Side chains at the interface of a minibinder and a four helix bundle protein

The target is a four helix bundle protein from Gammaproteobacteria, or possibly one domain of it: MSSEGATIRSYRDLVAWQQAMRLVESVYALVSLLPADERFGLASQLRRSAVSIPSNIAEGHARESTKEFIRYIAIARGSLAELETQLELMSRLKMTEAGQLDQTLSCCDELGRILRGLRKSLDNKLEAAHQ

The starting binder is a minibinder of 69 residues: QSPFQRLAGILSNKEVAEVFNILYREWVESGGSSSSSSEEEEEEEEELIELLQGERAIRLLERKLAARQ

Predicted starting complex, target first:
Amino acid sequence: MSSEGATIRSYRDLVAWQQAMRLVESVYALVSLLPADERFGLASQLRRSAVSIPSNIAEGHARESTKEFIRYIAIARGSLAELETQLELMSRLKMTEAGQLDQTLSCCDELGRILRGLRKSLDNKLEAAHQ
Amino acid sequence: QSPFQRLAGILSNKEVAEVFNILYREWVESGGSSSSSSEEEEEEEEELIELLQGERAIRLLERKLAARQ
């Protein structure tokens, strides 16, 4: 019957983590289309913001406290907002052609819904503990 | 206190998150996550939140509790 080795891999089972990893892949594909002179500017910031999201989801889950998990989800949502801002900057600065951001923005919207839904589930758990 | 809140309070973060995983994937498979506009996006989010509070969610939480045996 099962072993106790699953704790390290449990965040990998989270839909939030899986979708955040897909968002990272989408961001990396997108920034590969940017001119070389942007490699150290916005492209670097986009990658950093994107990588932060799954990292914080995994860290929050590993802490096992419901309150801490919720806190780390909030940090991940902050990084998502930062990434969305950077993507909007790309559009306003005309660094991409029409439609090039659609997939990445769709990933952001989906992840936003997931993080809010997961947060709601954990809020319900936390509220029960305070009753 | 709702049945959902009571069951979620007994279960671990992992178990609650696993139930959320199942509900989200079922919602996507039923066509819930195919938004193309901001108005549809808000409706989809409301549908997802409603699902988390419904009978299916409660049954999934009950299954997690029973599986602890």

The site centres on a target helix that carries nonpolar I114 and L118 among charged R113, R116, K120 and K125. It extends to the target segments around V15 and F69, and all three binder helices reach it. Every gain, loss and tie described here is a computational estimate, and the structures too are computed rather than measured. Each round makes one mutation in the running best.

What does A17L do in binder helix 2? It comes out ahead in the prediction and becomes the running best. Alanine only grazes target L14 and L118, whereas leucine rests against target L14 and F69, probably filling spare nonpolar space. Nearby, binder E18 gains a hydrogen bond to the backbone of target I8, while binder N13 loses its contacts with target E64 and F69.

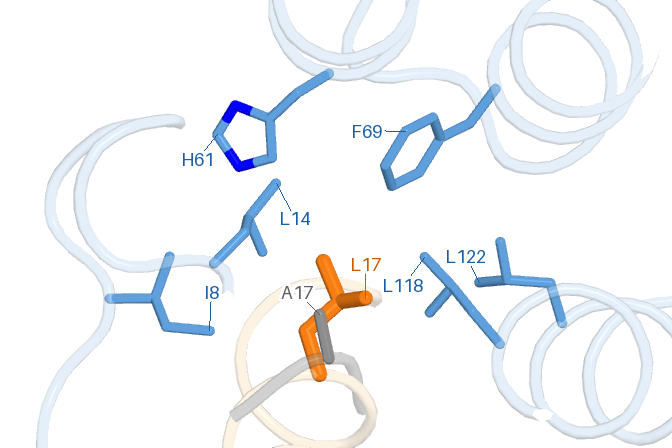
A17L is shown with the old side chain in gray, the new one in orange, and target residues including L14, F69 and L118 in blue. Dashes in these pictures mark polar contacts in a single prediction; the text follows the consensus of the predictions, so the two can differ.

How does E18F fare, one position along? Predicted binding is greatly reduced, and the mutation is dropped. Glutamate lies against T7 and I8 in a target loop and hydrogen bonds to the I8 backbone. The phenylalanine variant cannot be placed reliably on the target, so there are no new contacts to interpret.

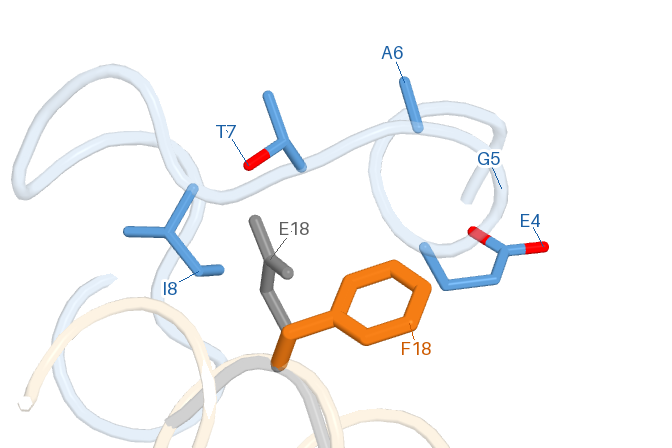
E18F is shown beside target residues E4 through I8.

What follows from N13F, also in helix 2? It is expected to enhance affinity, and it joins A17L in the running best. Asparagine touches only target T66, with a hydrogen bond. Phenylalanine trades that bond for contact with target H61, E64, S65, T66, F69 and L122, which suggests that broad packing in this partly aromatic pocket is worth more.

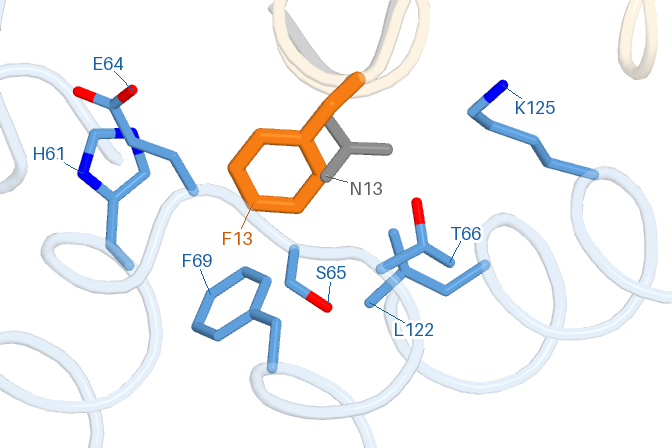
N13F is shown among target H61, T66, F69 and L122.

With binder F13 in place, what does E18F do? It comes out far behind in the prediction and is discarded. Glutamate contacts target A6, T7 and I8 and bonds to the I8 backbone, while phenylalanine makes no lasting contact with the target. The ring seems a poor match for this loop.

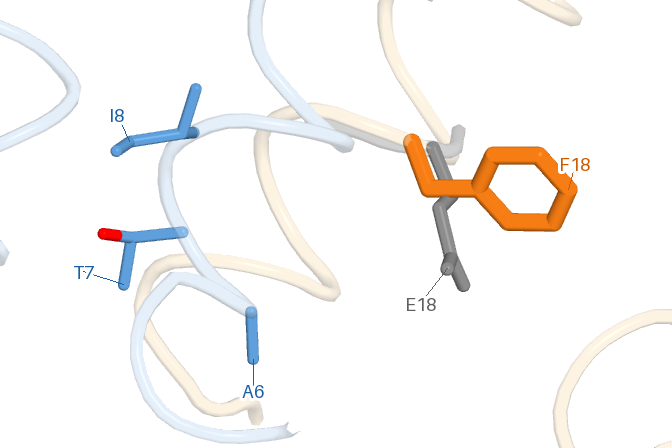
E18F is shown next to target A6, T7 and I8.

Does E41S, in helix 3, make a difference? Predicted binding is essentially unchanged, so glutamate stays. It sits near the like charge of target D109 but forms a salt bridge with target R113, to which serine makes a hydrogen bond instead. Removing a repulsion and weakening an attraction may roughly cancel.

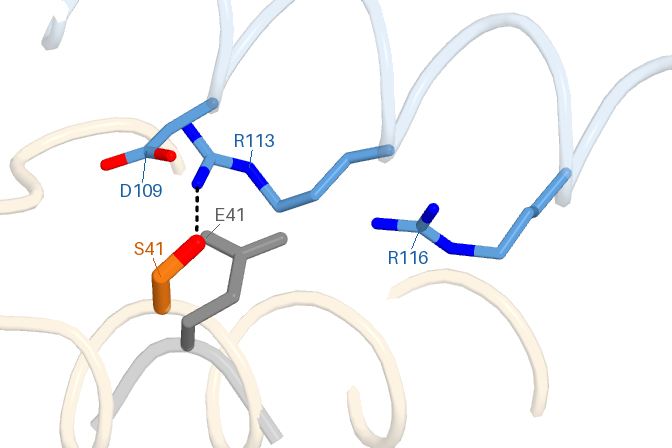
E41S is shown with target D109, R113 and R116.

What happens with F20W, in helix 2? It is expected to reduce affinity and is not kept. Both rings lie on target I114, G117 and L118, and tryptophan adds a hydrogen bond to the I114 backbone. However, binder I49 loses contact with target K120, and binder Q53 loses its bond to target N124, while other contacts form. The larger ring may shift how the helices sit.

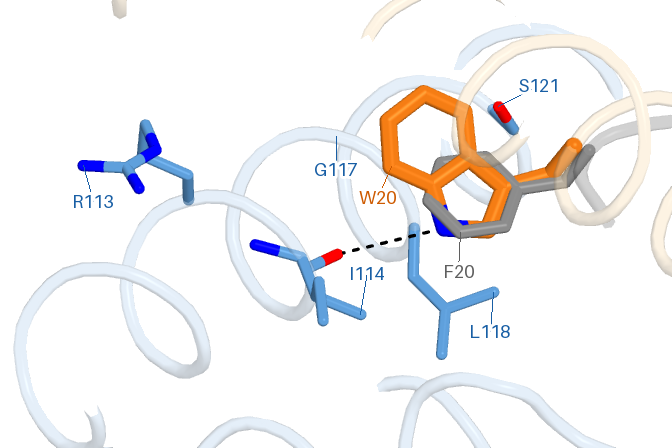
F20W is shown against target I114, G117 and L118.

How does E45W, in helix 3, compare with the running best? It falls behind in the prediction and is set aside. Glutamate both touches target R116 and forms a salt bridge with it. Tryptophan keeps the touch, but its added surface apparently cannot replace the charge pairing.

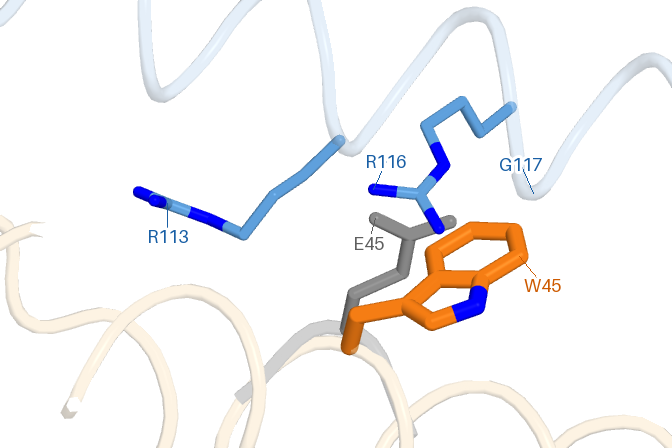
E45W is shown near target R113, R116 and G117.

What does E18I bring to helix 2? Predicted binding is reduced, and glutamate remains. Isoleucine still meets target A6, T7 and I8, but its side chain cannot hydrogen bond to the I8 backbone. Binder K14 picks up a bond to that backbone, evidently without making up the difference.

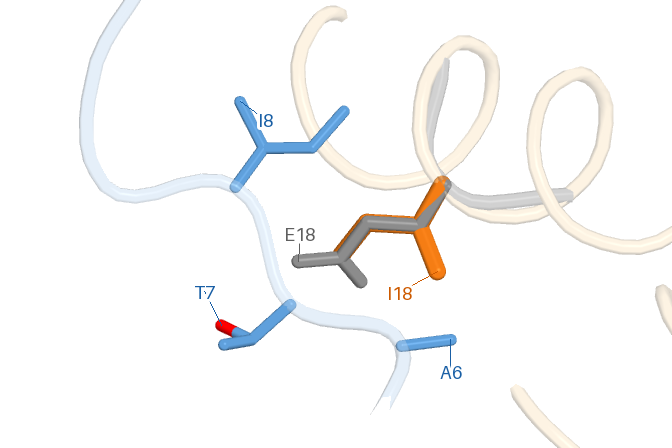
E18I is shown alongside target A6, T7 and I8.

And E18L, with its differently branched side chain? This mutation is also expected to reduce affinity and is dropped. Leucine reaches target A6 and I8 but gives up both the T7 contact and the backbone bond. Nonpolar contact alone seems insufficient at this loop.

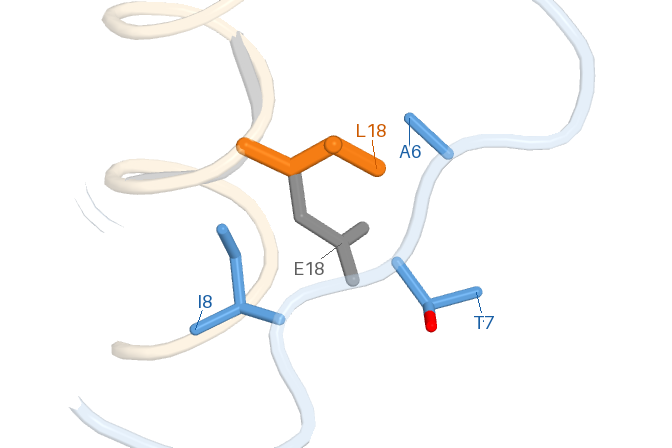
E18L is shown by the target loop residues A6, T7 and I8.

What is the effect of R25L, further along helix 2? The prediction is about level, and the running best keeps arginine. Either side chain leans on target V15, which suggests that the positive charge contributes little here.

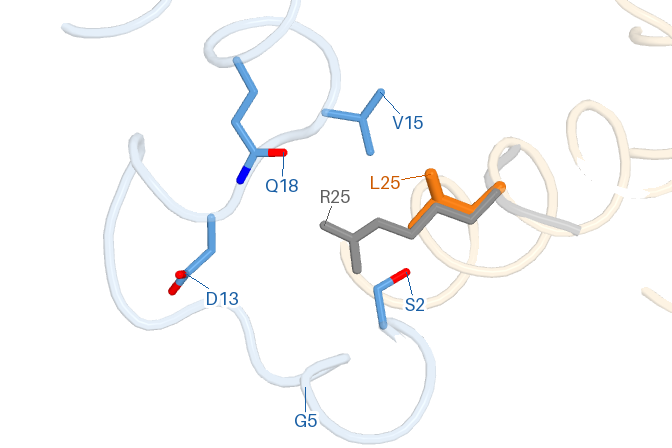
R25L is shown with target D13, V15 and Q18.

Where does F13W leave the design? It comes out behind in the prediction, so phenylalanine stays. Tryptophan retains target H61, E64, T66 and F69 and reaches K125, but loses S65 and L122. Binder V16 also loses target K125. Despite a new salt bridge from binder K14 to target E64, the bigger ring appears to fit the pocket less well.

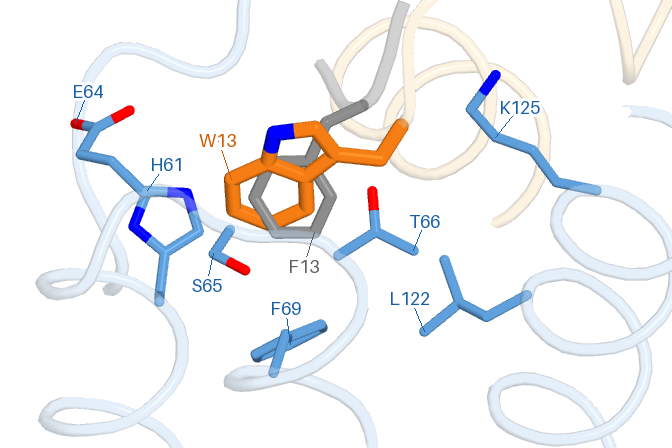
F13W is shown among target H61, F69, L122 and K125.

What about F20H, which introduces a smaller, polar ring? Predicted binding is reduced, and the mutation is left out. Histidine keeps target L118 and hydrogen bonds to target S121, but no longer covers I114 and G117. A polar bond is probably poor compensation for leaving that nonpolar surface.

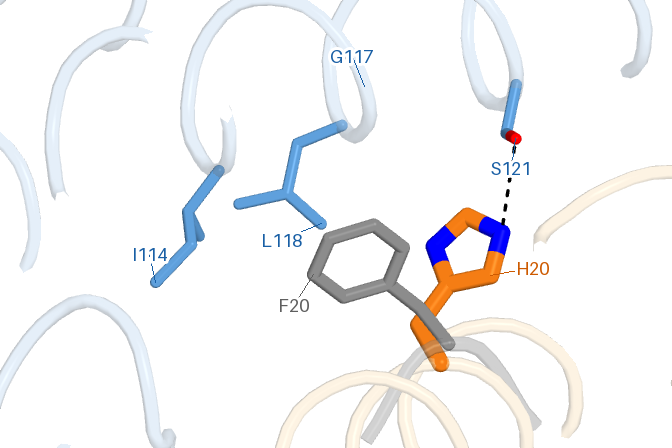
F20H is shown with target I114, G117, L118 and S121.

How does the round with E18T turn out? It is expected to reduce affinity, so the running best stands. Threonine does hydrogen bond to the backbone of target I8, and it touches A6, but it lacks glutamate's packing against T7 and I8. The bond alone therefore seems not to be enough, and glutamate's reach or charge may matter too.

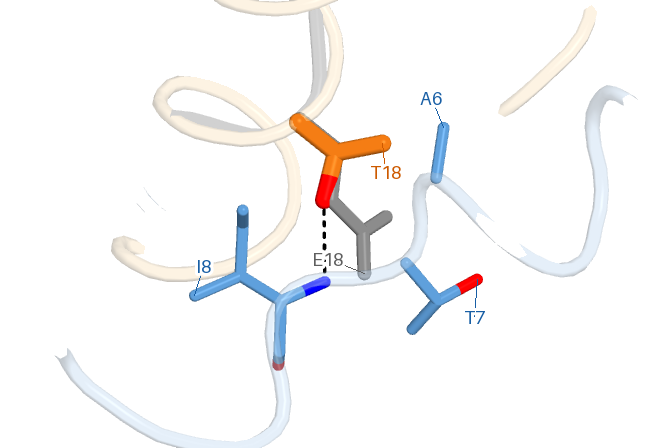
E18T is shown facing target A6, T7 and I8.

What does A8M do in helix 1? Predicted binding is greatly improved, and the mutation enters the running best alongside N13F/A17L. Alanine scarcely reaches target K125. Methionine lies against target N124 and K125, and its backbone hydrogen bonds to K125. That bond also appears with alanine in some variants that fall behind, so the likelier source of the gain is the long, flexible side chain, which can pack against the carbon portions of polar residues.

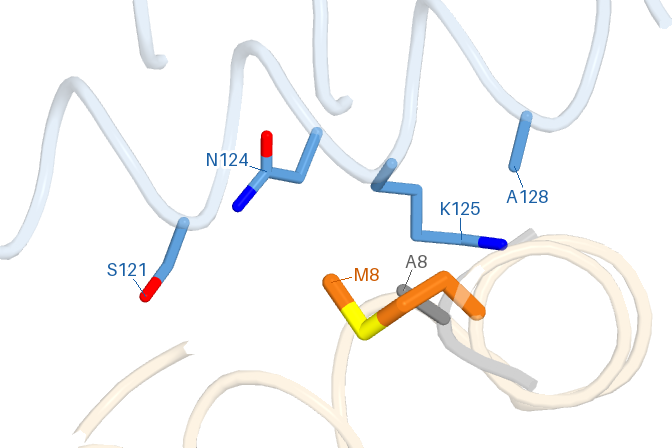
A8M is shown near target S121, N124, K125 and A128.

Does the neighbouring G9A change anything? Predicted binding is much the same, and glycine is retained. Glycine only brushes target K125 and A128, while alanine sits against A128 and makes a backbone hydrogen bond to K125. The contacts do not explain why these additions bring no clear gain.

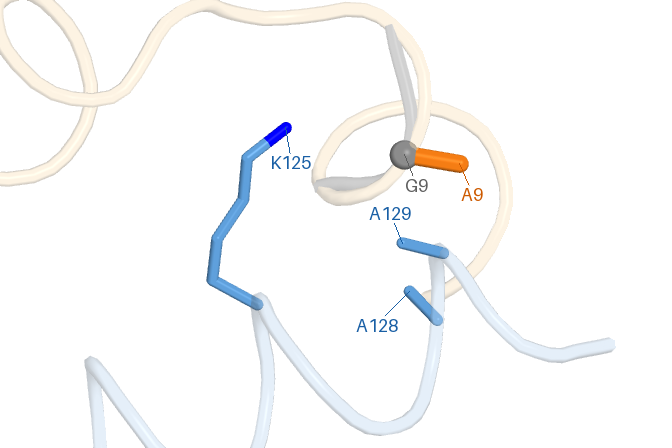
G9A is shown beside target K125, A128 and A129.

With binder M8 present, how does E18F fare? It comes out behind in the prediction and is not carried forward. Phenylalanine now touches target A6 and T7, but glutamate's packing and hydrogen bond with target I8 are gone. This fits the idea that the loop needs both kinds of contact.

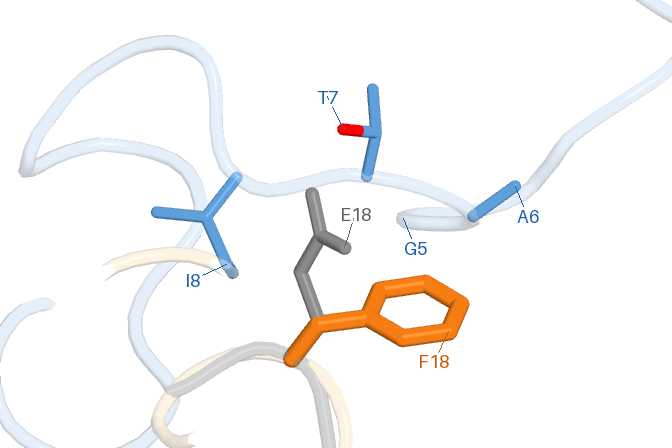
E18F is shown with target G5, A6, T7 and I8.

The best design overall is A8M/N13F/A17L, which comes out far ahead of the start in the prediction and has a confidently modelled interface: QSPFQRLMGILSFKEVLEVFNILYREWVESGGSSSSSSEEEEEEEEELIELLQGERAIRLLERKLAARQ

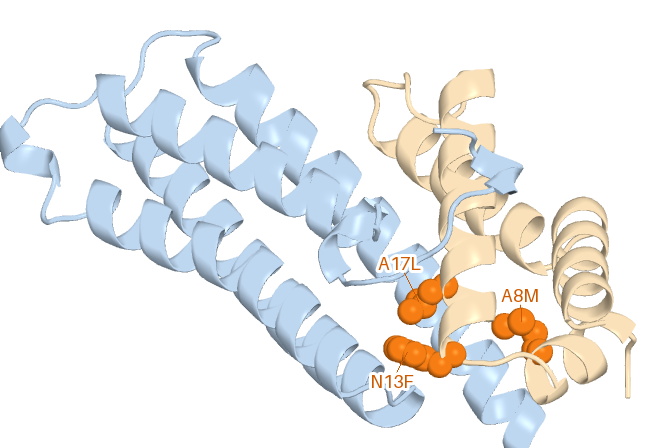
The whole final complex is shown with the target in pale blue, the binder in pale orange, and the side chains of A8M/N13F/A17L as orange spheres.

Against this target, the predictions favor well-fitted nonpolar side chains at three binder positions: methionine at 8 against target N124 and K125, phenylalanine at 13 in the pocket around target H61, F69 and L122, and leucine at 17 against target L14 and F69. They also favor keeping binder F20 over target I114, G117 and L118, binder E18 for both packing and hydrogen bonding at the target's T7 and I8, and binder E45 for its salt bridge with target R116. Binder N21 and Y24 supply further hydrogen bonds, though their importance is untested.

The predictions argue against enlarging binder F13 or F20 to tryptophan, putting histidine at 20 or tryptophan at 45, and replacing E18 with phenylalanine, isoleucine, leucine or threonine. Binder positions 9, 25 and 41 tolerate the one substitution tried at each, without a predicted benefit.